The target is an SCP domain-containing protein from the willow Salix viminalis, and the sequence used here may be just one domain of it.

Target sequence: MRWSSTVAAFARNYTNGLRRRCRMVHSSGPYGENLAWGSADLAGTAAVKMWVDEWRYYDYDSNSCAGGECMHYTQVVWRKSVRLGCAKVRCNNGGTIISCNYDPPGNIKGERPYEFKSSS

The site spans helices, strands and loops. The target's helices supply Val48, Val52, Trp55, Val76 and Val77, its strands Leu84, Cys86, Lys88 and Tyr102, and its loops Trp3, Arg79, Tyr114 and Phe116. The binder is a 69-residue miniprotein that meets this surface with two helices and the loop between them.

Starting binder: EEEEEEEEEEEEARVFSATIIAEIRKKGHPMKKEIYEKILAQARALLALEREEARRRRRRRRGLKAKAQ

Backbone model:
Amino acid sequence: MRWSSTVAAFARNYTNGLRRRCRMVHSSGPYGENLAWGSADLAGTAAVKMWVDEWRYYDYDSNSCAGGECMHYTQVVWRKSVRLGCAKVRCNNGGTIISCNYDPPGNIKGERPYEFKSSS
Amino acid sequence: EEEEEEEEEEEEARVFSATIIAEIRKKGHPMKKEIYEKILAQARALLALEREEARRRRRRRRGLKAKAQ
Repeated sequence: MRWSSTVAAFARNYTNGLRRRCRMVHSSGPYGENLAWGSADLAGTAAVKMWVDEWRYYDYDSNSCAGGECMHYTQVVWRKSVRLGCAKVRCNNGGTIISCNYDPPGNIKGERPYEFKSSS
Repeated sequence: EEEEEEEEEEEEARVFSATIIAEIRKKGHPMKKEIYEKILAQARALLALEREEARRRRRRRRGLKAKAQ
């Protein structure tokens, strides 16, 4: 997965539009999208940790979330998503939104984020 | 100076990613190199954004960090 300036420009333009209300509203764009919000500054590693920590809720055998949301994690690790672009914006109220967009989009219904054999 | 910051950023991304992977492996969740590489790429991207902002703002203030959630 590598940085794409095209995907990043989309993320920046979209998150700039979120600055006034500072709400996590998904775009209608052509990419997969993870959003994170903090009431003050939000570190990029904190956003990544929030998204990846959802691994606890992902059940590979059923390809579903159990006990909580898991789709931020599955998007981060989505095998077929090969282009990444992110933006961080400081909102007018002092909060922070971080957006990452993924191309091709992940979280396709019926597909797994990755494939491997598990020992029984 | 710029090269030093990039090396520190890369090291931070690797340490951050390895810490997460170690926890996943400790819990017995299946893991493979491709998953680690995805997490690492994500960490690199966001640390690079932080570095660019820090360089532009270092004359005004440094080290301000907010907690997530």

Nothing here has been tested at the bench: all structures and binding effects come from a model. Each variant makes one or more swaps in the template, the best binder so far.

## Variant 1: Phe16Thr

Once Phe16Thr is introduced, the predicted interaction weakens. In the binder's first helix, Phe16 lies across the target's Thr45, Val48 and Lys49, whereas threonine reaches only Thr45. The smaller side chain probably leaves nonpolar surface uncovered, and the template keeps Phe16.

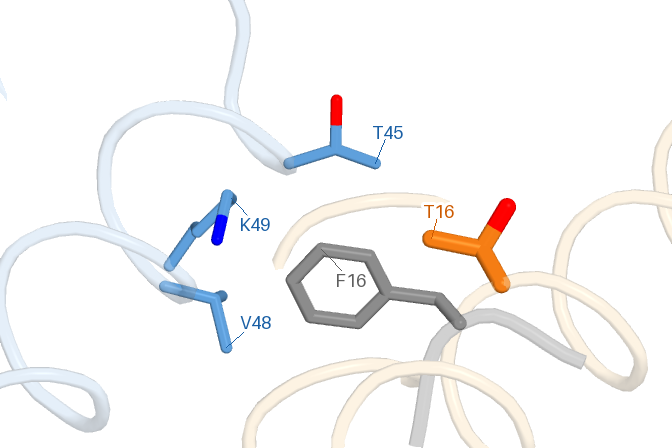
Phe16Thr beside the target's Thr45, Val48 and Lys49, with the old side chain gray, the new one orange and target residues blue. Dashes in these pictures mark polar contacts in a single prediction; the text goes by what most predictions agree on, which may be fewer bonds.

## Variant 2: Arg61Leu

On this prediction, Arg61Leu would leave binding about the same. Position 61 lies late in the binder's second helix, where neither side chain has a lasting contact with the target, which likely explains the indifference. The template is unchanged.

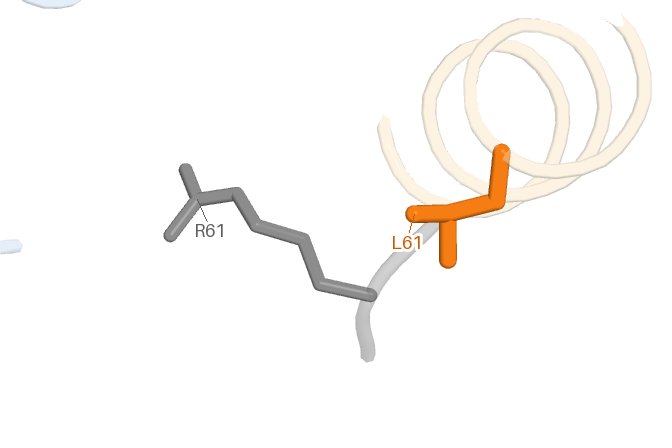
Arg61Leu, with the old binder overlaid on the new pose and no target residue near enough to draw.

## Variant 3: Ile24Val, Lys38Thr, Ala45Ser

The variant carrying Ile24Val, Lys38Thr and Ala45Ser is a weaker predicted binder than the template. In the second helix, Lys38 touches the target's Met1, Val77 and Arg79 and hydrogen-bonds to the backbone of Trp78, Arg79 and Ser81. Threonine retains only Val77, and the binder's Glu34 loses its salt bridge to Arg79. Ser45 gives up the target's Leu84, while Val24 still meets Trp55. Losing lysine's reach is a plausible cause, but the swaps cannot be separated, and none is kept.

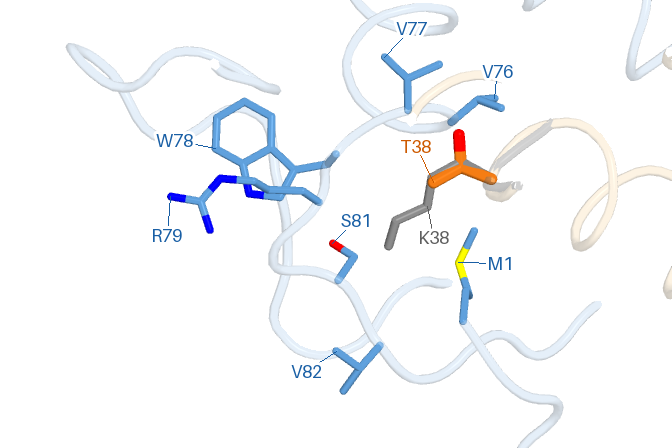
Lys38Thr with the target's Met1, Val77, Trp78, Arg79 and Ser81.

## Variant 4: Gln42Asp

With Gln42Asp, predicted binding goes up. In the second helix, Gln42 touches the target's Val48, Trp51 and Val76 and hydrogen-bonds to Tyr102. Aspartate lets go of Trp51 but keeps the rest and now also rests against Tyr102. A short carboxylate may be a better partner for the tyrosine hydroxyl, although the contacts alone do not establish this. This variant becomes the template.

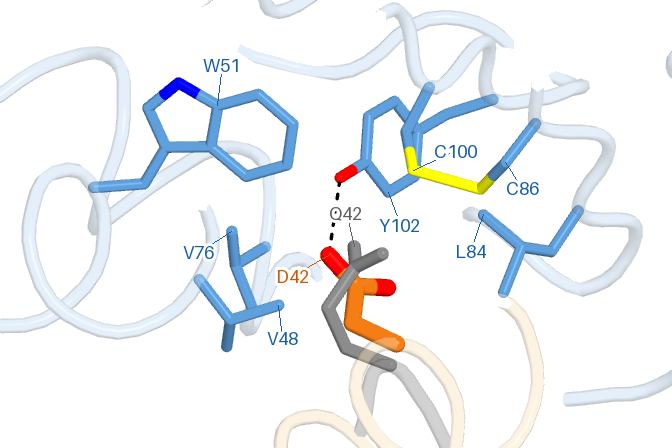
Gln42Asp among the target's Val48, Trp51, Val76 and Tyr102.

## Variant 5: His29Val

Once His29Val is introduced, the modelled interaction persists essentially unaltered. Both side chains at this binder loop position lean on the target's Trp55, suggesting that the contact does not need histidine's ring. His29 stays.

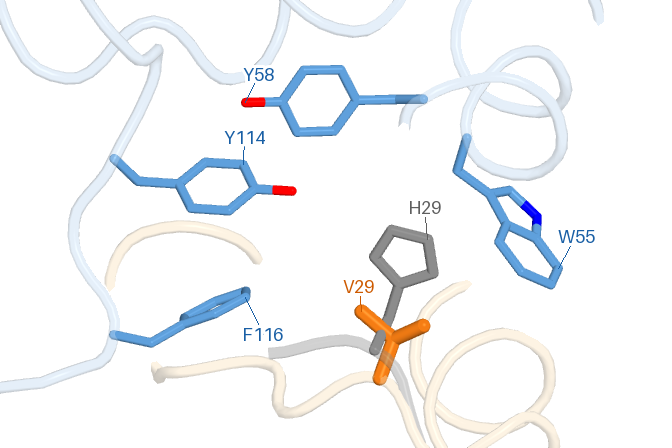
His29Val near the target's Trp55, Tyr58, Tyr114 and Phe116.

## Variant 6: Glu34Leu, Lys38Val, Asp42Met

On this prediction, Glu34Leu, Lys38Val and Asp42Met together would make binding much weaker. Leu34 only grazes the target's Arg79, and Val38 trades all of lysine's contacts for Val76. Met42 reaches further, to the target's Trp51, Leu84 and Cys100, but lacks the hydrogen bond to Tyr102. The added nonpolar contact apparently cannot replace the polar interactions, and the set is dropped.

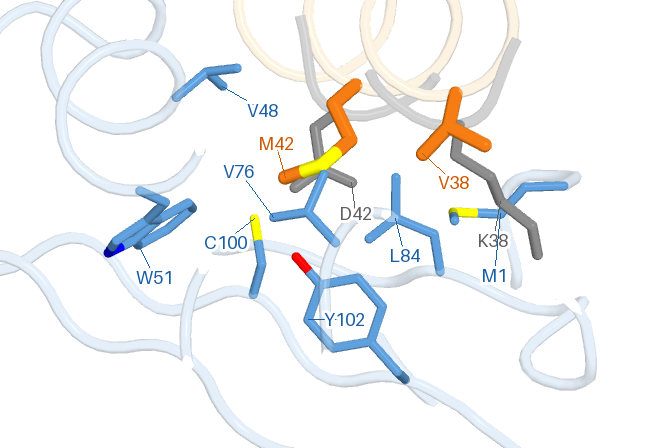
Asp42Met and Lys38Val with the target's Met1, Trp51, Val76 and Tyr102.

## Variant 7: Glu23Met, Ile35Val, Ala45His

With Glu23Met, Ile35Val and Ala45His, the variant is predicted to bind about as well as the template. Met23 only brushes the target's Arg56, as Glu23 does in this comparison, and Val35 preserves contact with Val77 and Tyr114. His45 keeps the target's Trp3 and Leu84, adds Gly85 and Cys86, and hydrogen-bonds to the Cys86 backbone. There seems to be room for a ring here, but the set brings no net benefit and is not kept.

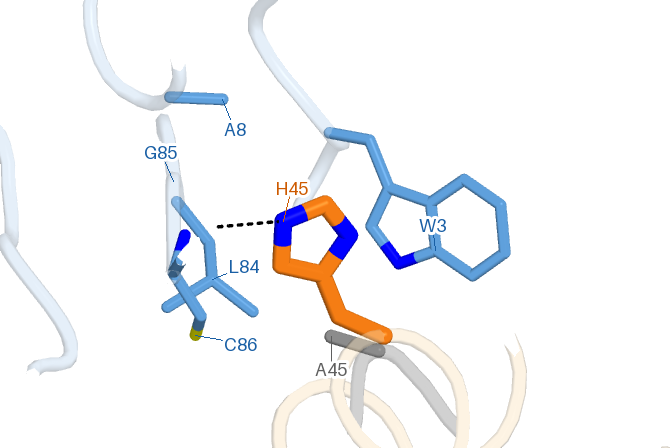
Ala45His against the target's Trp3, Leu84, Gly85 and Cys86.

## Variant 8: Leu46Pro

For Leu46Pro, predicted binding falls sharply. Leu46 nestles against the target's Gly44, Cys86, Ile98 and Cys100, while the proline variant cannot be placed on the target with confidence. Proline lacks the backbone NH that helical hydrogen bonding needs, so it probably distorts the second helix as well as vacating a hydrophobic pocket. Leu46 stays.

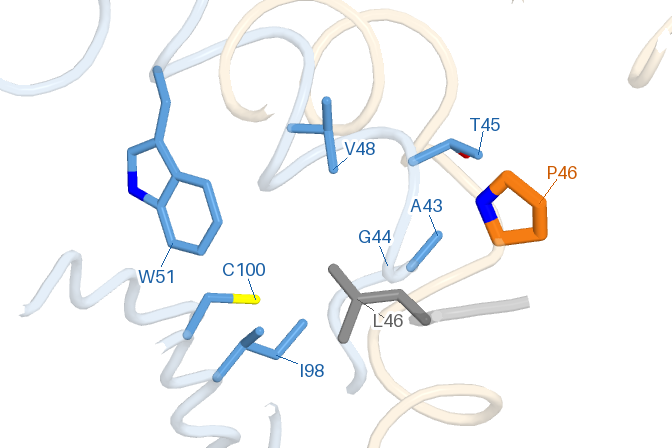
Leu46Pro overlaid on the earlier design's pose, near the target's Gly44, Ile98 and Cys100.

## Variant 9: Lys32Ala, Leu49Val, Glu52Asp

Once Lys32Ala, Leu49Val and Glu52Asp are introduced, the predicted interaction strengthens. In the binder's loop, position 32 shifts from the target's Phe116 to Tyr114. In the second helix, Val49 keeps leucine's contacts with the target's Cys86 and Ala87 and adds Trp3 and Lys88, while nearby Ala45 gains Cys86. Position 52 has no persistent contact either way. Compact side chains may let the binder sit more snugly, though no single swap can take the credit. All three enter the template.

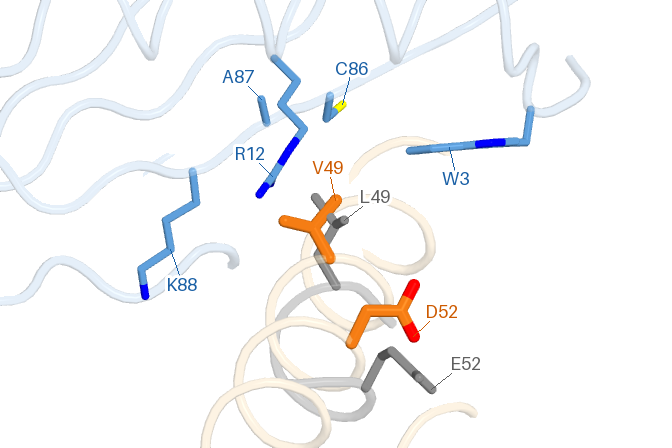
Leu49Val and Glu52Asp with the target's Trp3, Arg12, Cys86, Ala87 and Lys88.

## Variant 10: Pro30Lys

On this prediction, Pro30Lys would make binding far weaker. Pro30 rests on the target's Phe116, but lysine finds no stable partner, and the binder's His29 slips off Trp55. Proline restricts its own backbone, so it may hold the loop in a useful shape. The template keeps it.

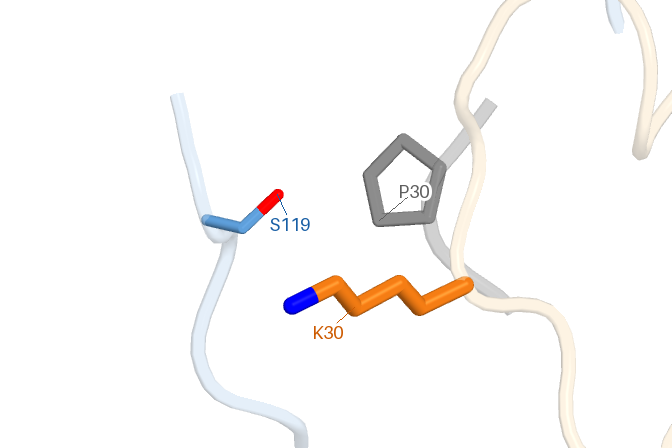
Pro30Lys near the target's Ser119, with the old binder overlaid on the new pose.

## Variant 11: Lys27Arg

As a variant of the template, Lys27Arg is predicted to bind about equally well. Both side chains lie against the target's Trp55 from the first helix, and both are long and positively charged, so they probably suit the indole ring similarly. Lys27 stays.

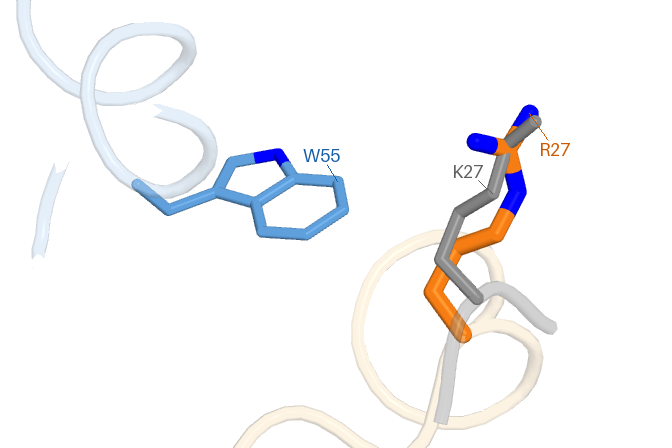
Lys27Arg beside the target's Trp55.

## Variant 12: Ile24Leu, His29Val, Pro30Lys

With Ile24Leu, His29Val and Pro30Lys, predicted binding drops steeply. Leu24 and Val29 both touch the target's Trp55, although Val29 loses the Tyr58 contact that histidine now makes. Pro30Lys is the main suspect, since it was damaging alone and His29Val was not. Here Lys30 still touches the target's Phe116, which points to loop shape more than to that contact. Nothing is carried forward.

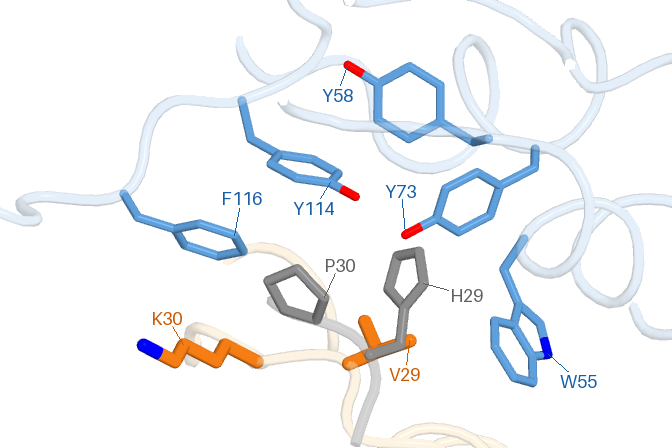
His29Val and Pro30Lys with the target's Trp55, Tyr58, Tyr114 and Phe116.

## Variant 13: His29Val, Ile35His, Glu53Gln

Once His29Val, Ile35His and Glu53Gln are introduced, the computed interaction remains much as it was. His35 keeps the target's Val77 and Tyr114 and adds a hydrogen bond to Tyr73. Gln53 bonds to the backbone of the target's Lys88, a residue that glutamate only skims. Meanwhile, the binder's Val29 loses Tyr58 and its Val49 loses Lys88. Gains and losses may cancel, and the template stands.

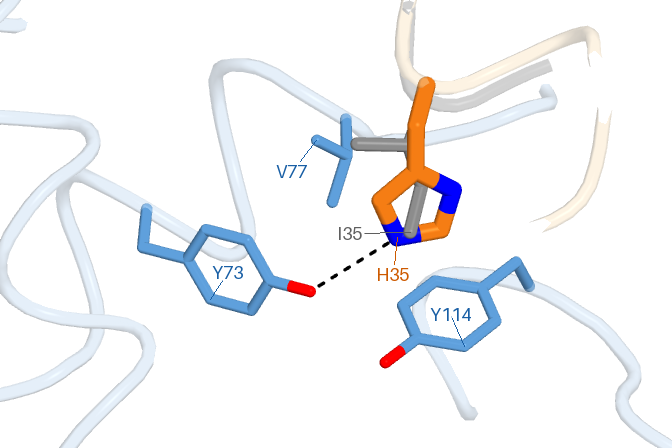
Ile35His among the target's Tyr73, Val77 and Tyr114.

## Variant 14: Thr19Glu

On this prediction, Thr19Glu would make binding weaker. Neither side chain at this first-helix position holds a contact with the target, and the only change is that the binder's Ile20 gains the target's Val52. The contacts do not explain the loss. Thr19 stays.

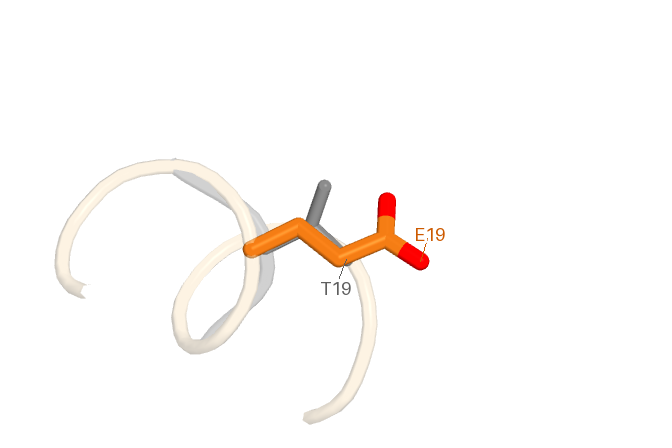
Thr19Glu, with no target residue close enough to show.

## Variant 15: Asp42Tyr, Leu46Ile, Leu47Ile

The variant with Asp42Tyr, Leu46Ile and Leu47Ile is a much weaker predicted binder than the template. Tyr42 still hydrogen-bonds to the target's Tyr102 and spreads onto Met1, Trp51, Leu84 and Cys100. Ile46 leaves the target's Ile98 and Cys100 for Thr45 and Val48, while Ile47 stays on Thr45. A bulky ring at 42 and a shallower fit at 46 could each unsettle the helix's placement, so the blame cannot be assigned. The set is discarded.

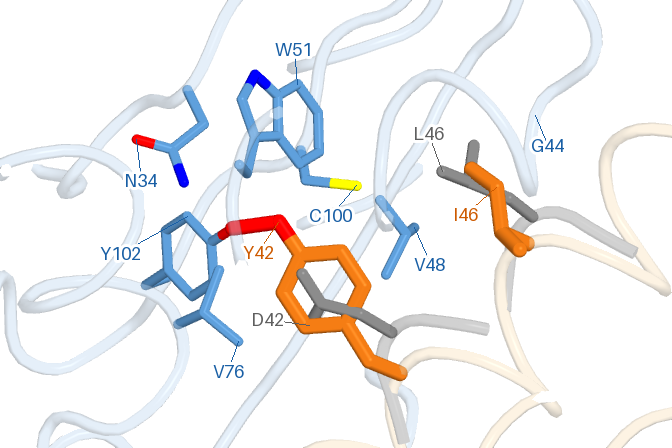
Asp42Tyr and Leu46Ile with the target's Gly44, Val48, Trp51, Cys100 and Tyr102.

## Variant 16: Glu23Lys, Ile24Pro, Lys27Ile

For Glu23Lys, Ile24Pro and Lys27Ile together, predicted binding goes down a long way. Glu23 forms a salt bridge with the target's Arg56 in this template, despite lying near Asp53. Lys23 loses it and approaches the target's like-charged Lys49. Pro24 still touches Trp55, but Ile27 and the binder's His29 leave it, and Pro30 leaves Phe116. Charge reversal and a proline in the first helix are both plausible causes. The template is retained.

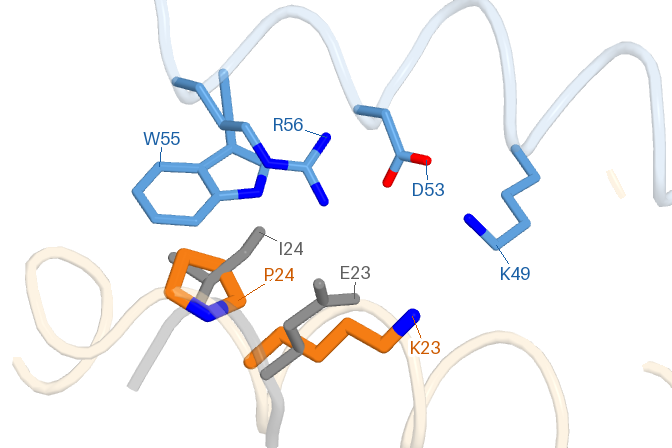
Glu23Lys and Ile24Pro with the target's Lys49, Asp53, Trp55 and Arg56.

## Variant 17: Glu53Asp

Once Glu53Asp is introduced, the predicted interaction is practically unchanged. The binder's Glu53 only skims the target's Lys88 and Arg90, and aspartate skims Lys88 alone. Shortening such a peripheral side chain without changing its charge seems to matter little. Glu53 stays.

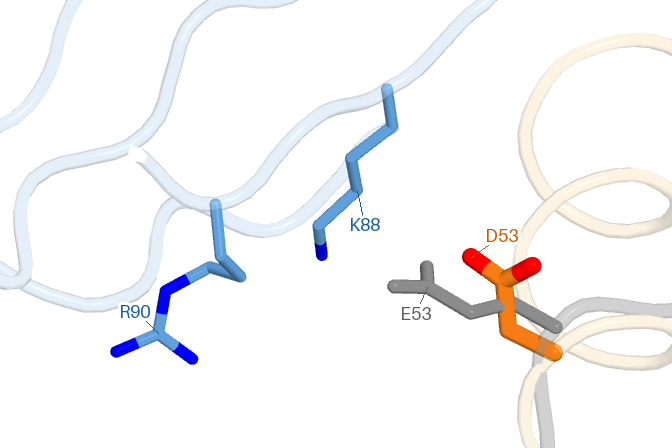
Glu53Asp near the target's Lys88 and Arg90.

## Variant 18: Glu12Gln, Ala45Arg, Glu53Asn

On this prediction, Glu12Gln, Ala45Arg and Glu53Asn would make binding weaker. Position 12 stays clear of the target, and Asn53 gains a hydrogen bond to the Lys88 backbone. Arg45 meets the same target residues as alanine, Trp3, Leu84 and Cys86, but the binder's Asp42 loses Val76, Val49 loses Trp3 and His29 loses Trp55. A long, charged side chain on this nonpolar patch may displace its neighbors, though that swap is not tested alone. None is kept.

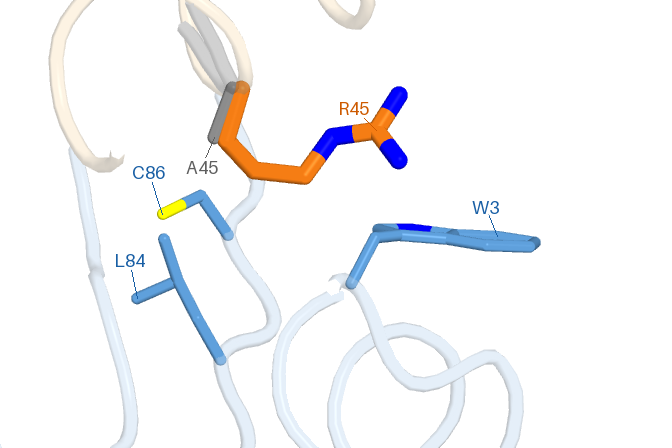
Ala45Arg against the target's Trp3, Leu84 and Cys86.

## The final design

The best design overall is variant 9, which carries Lys32Ala, Gln42Asp, Leu49Val and Glu52Asp. It is predicted to bind far better than the starting binder, with a confidently modelled interface.

Final binder: EEEEEEEEEEEEARVFSATIIAEIRKKGHPMAKEIYEKILADARALLAVERDEARRRRRRRRGLKAKAQ

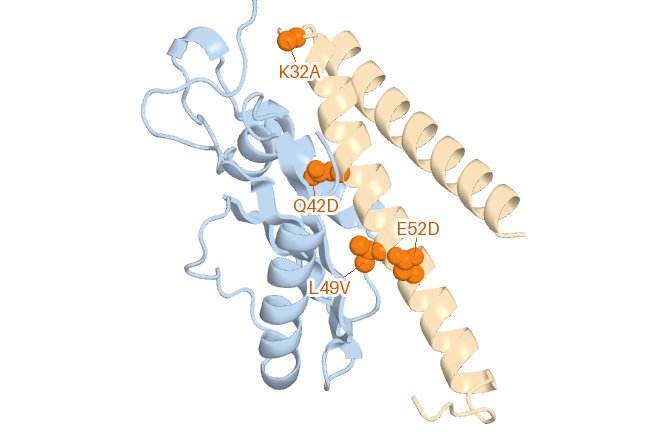
The whole final complex, with the target pale blue, the binder pale orange and side chains that differ from the start as orange spheres.

## What the target wants

The predictions favor a second helix that combines specific hydrogen bonds with close nonpolar contact. They support aspartate at binder position 42, facing the target's Tyr102, and leucine at 46, reaching Ile98 and Cys100. Evidence from combined swaps also favors lysine at 38, bonding to the target backbone around Arg79, and compact side chains at 32 and 49. Alanine suffices at 45, though histidine appears tolerated.

Elsewhere, the predictions favor a large hydrophobic residue at binder position 16 over the target's Val48, proline at 30 in the loop, and lysine or arginine at 27 against Trp55. Binder positions 29, 35, 53 and 61 accept some variation without a net gain.

The changes they disfavor are proline within the helices, lysine at 30, glutamate at 19 and, less certainly, short side chains at 38, bulky ones at 42 and positive charge at 23 or 45. Touching more of the target does not reliably improve predicted binding, so each swap is best judged by what it preserves as well as what it adds.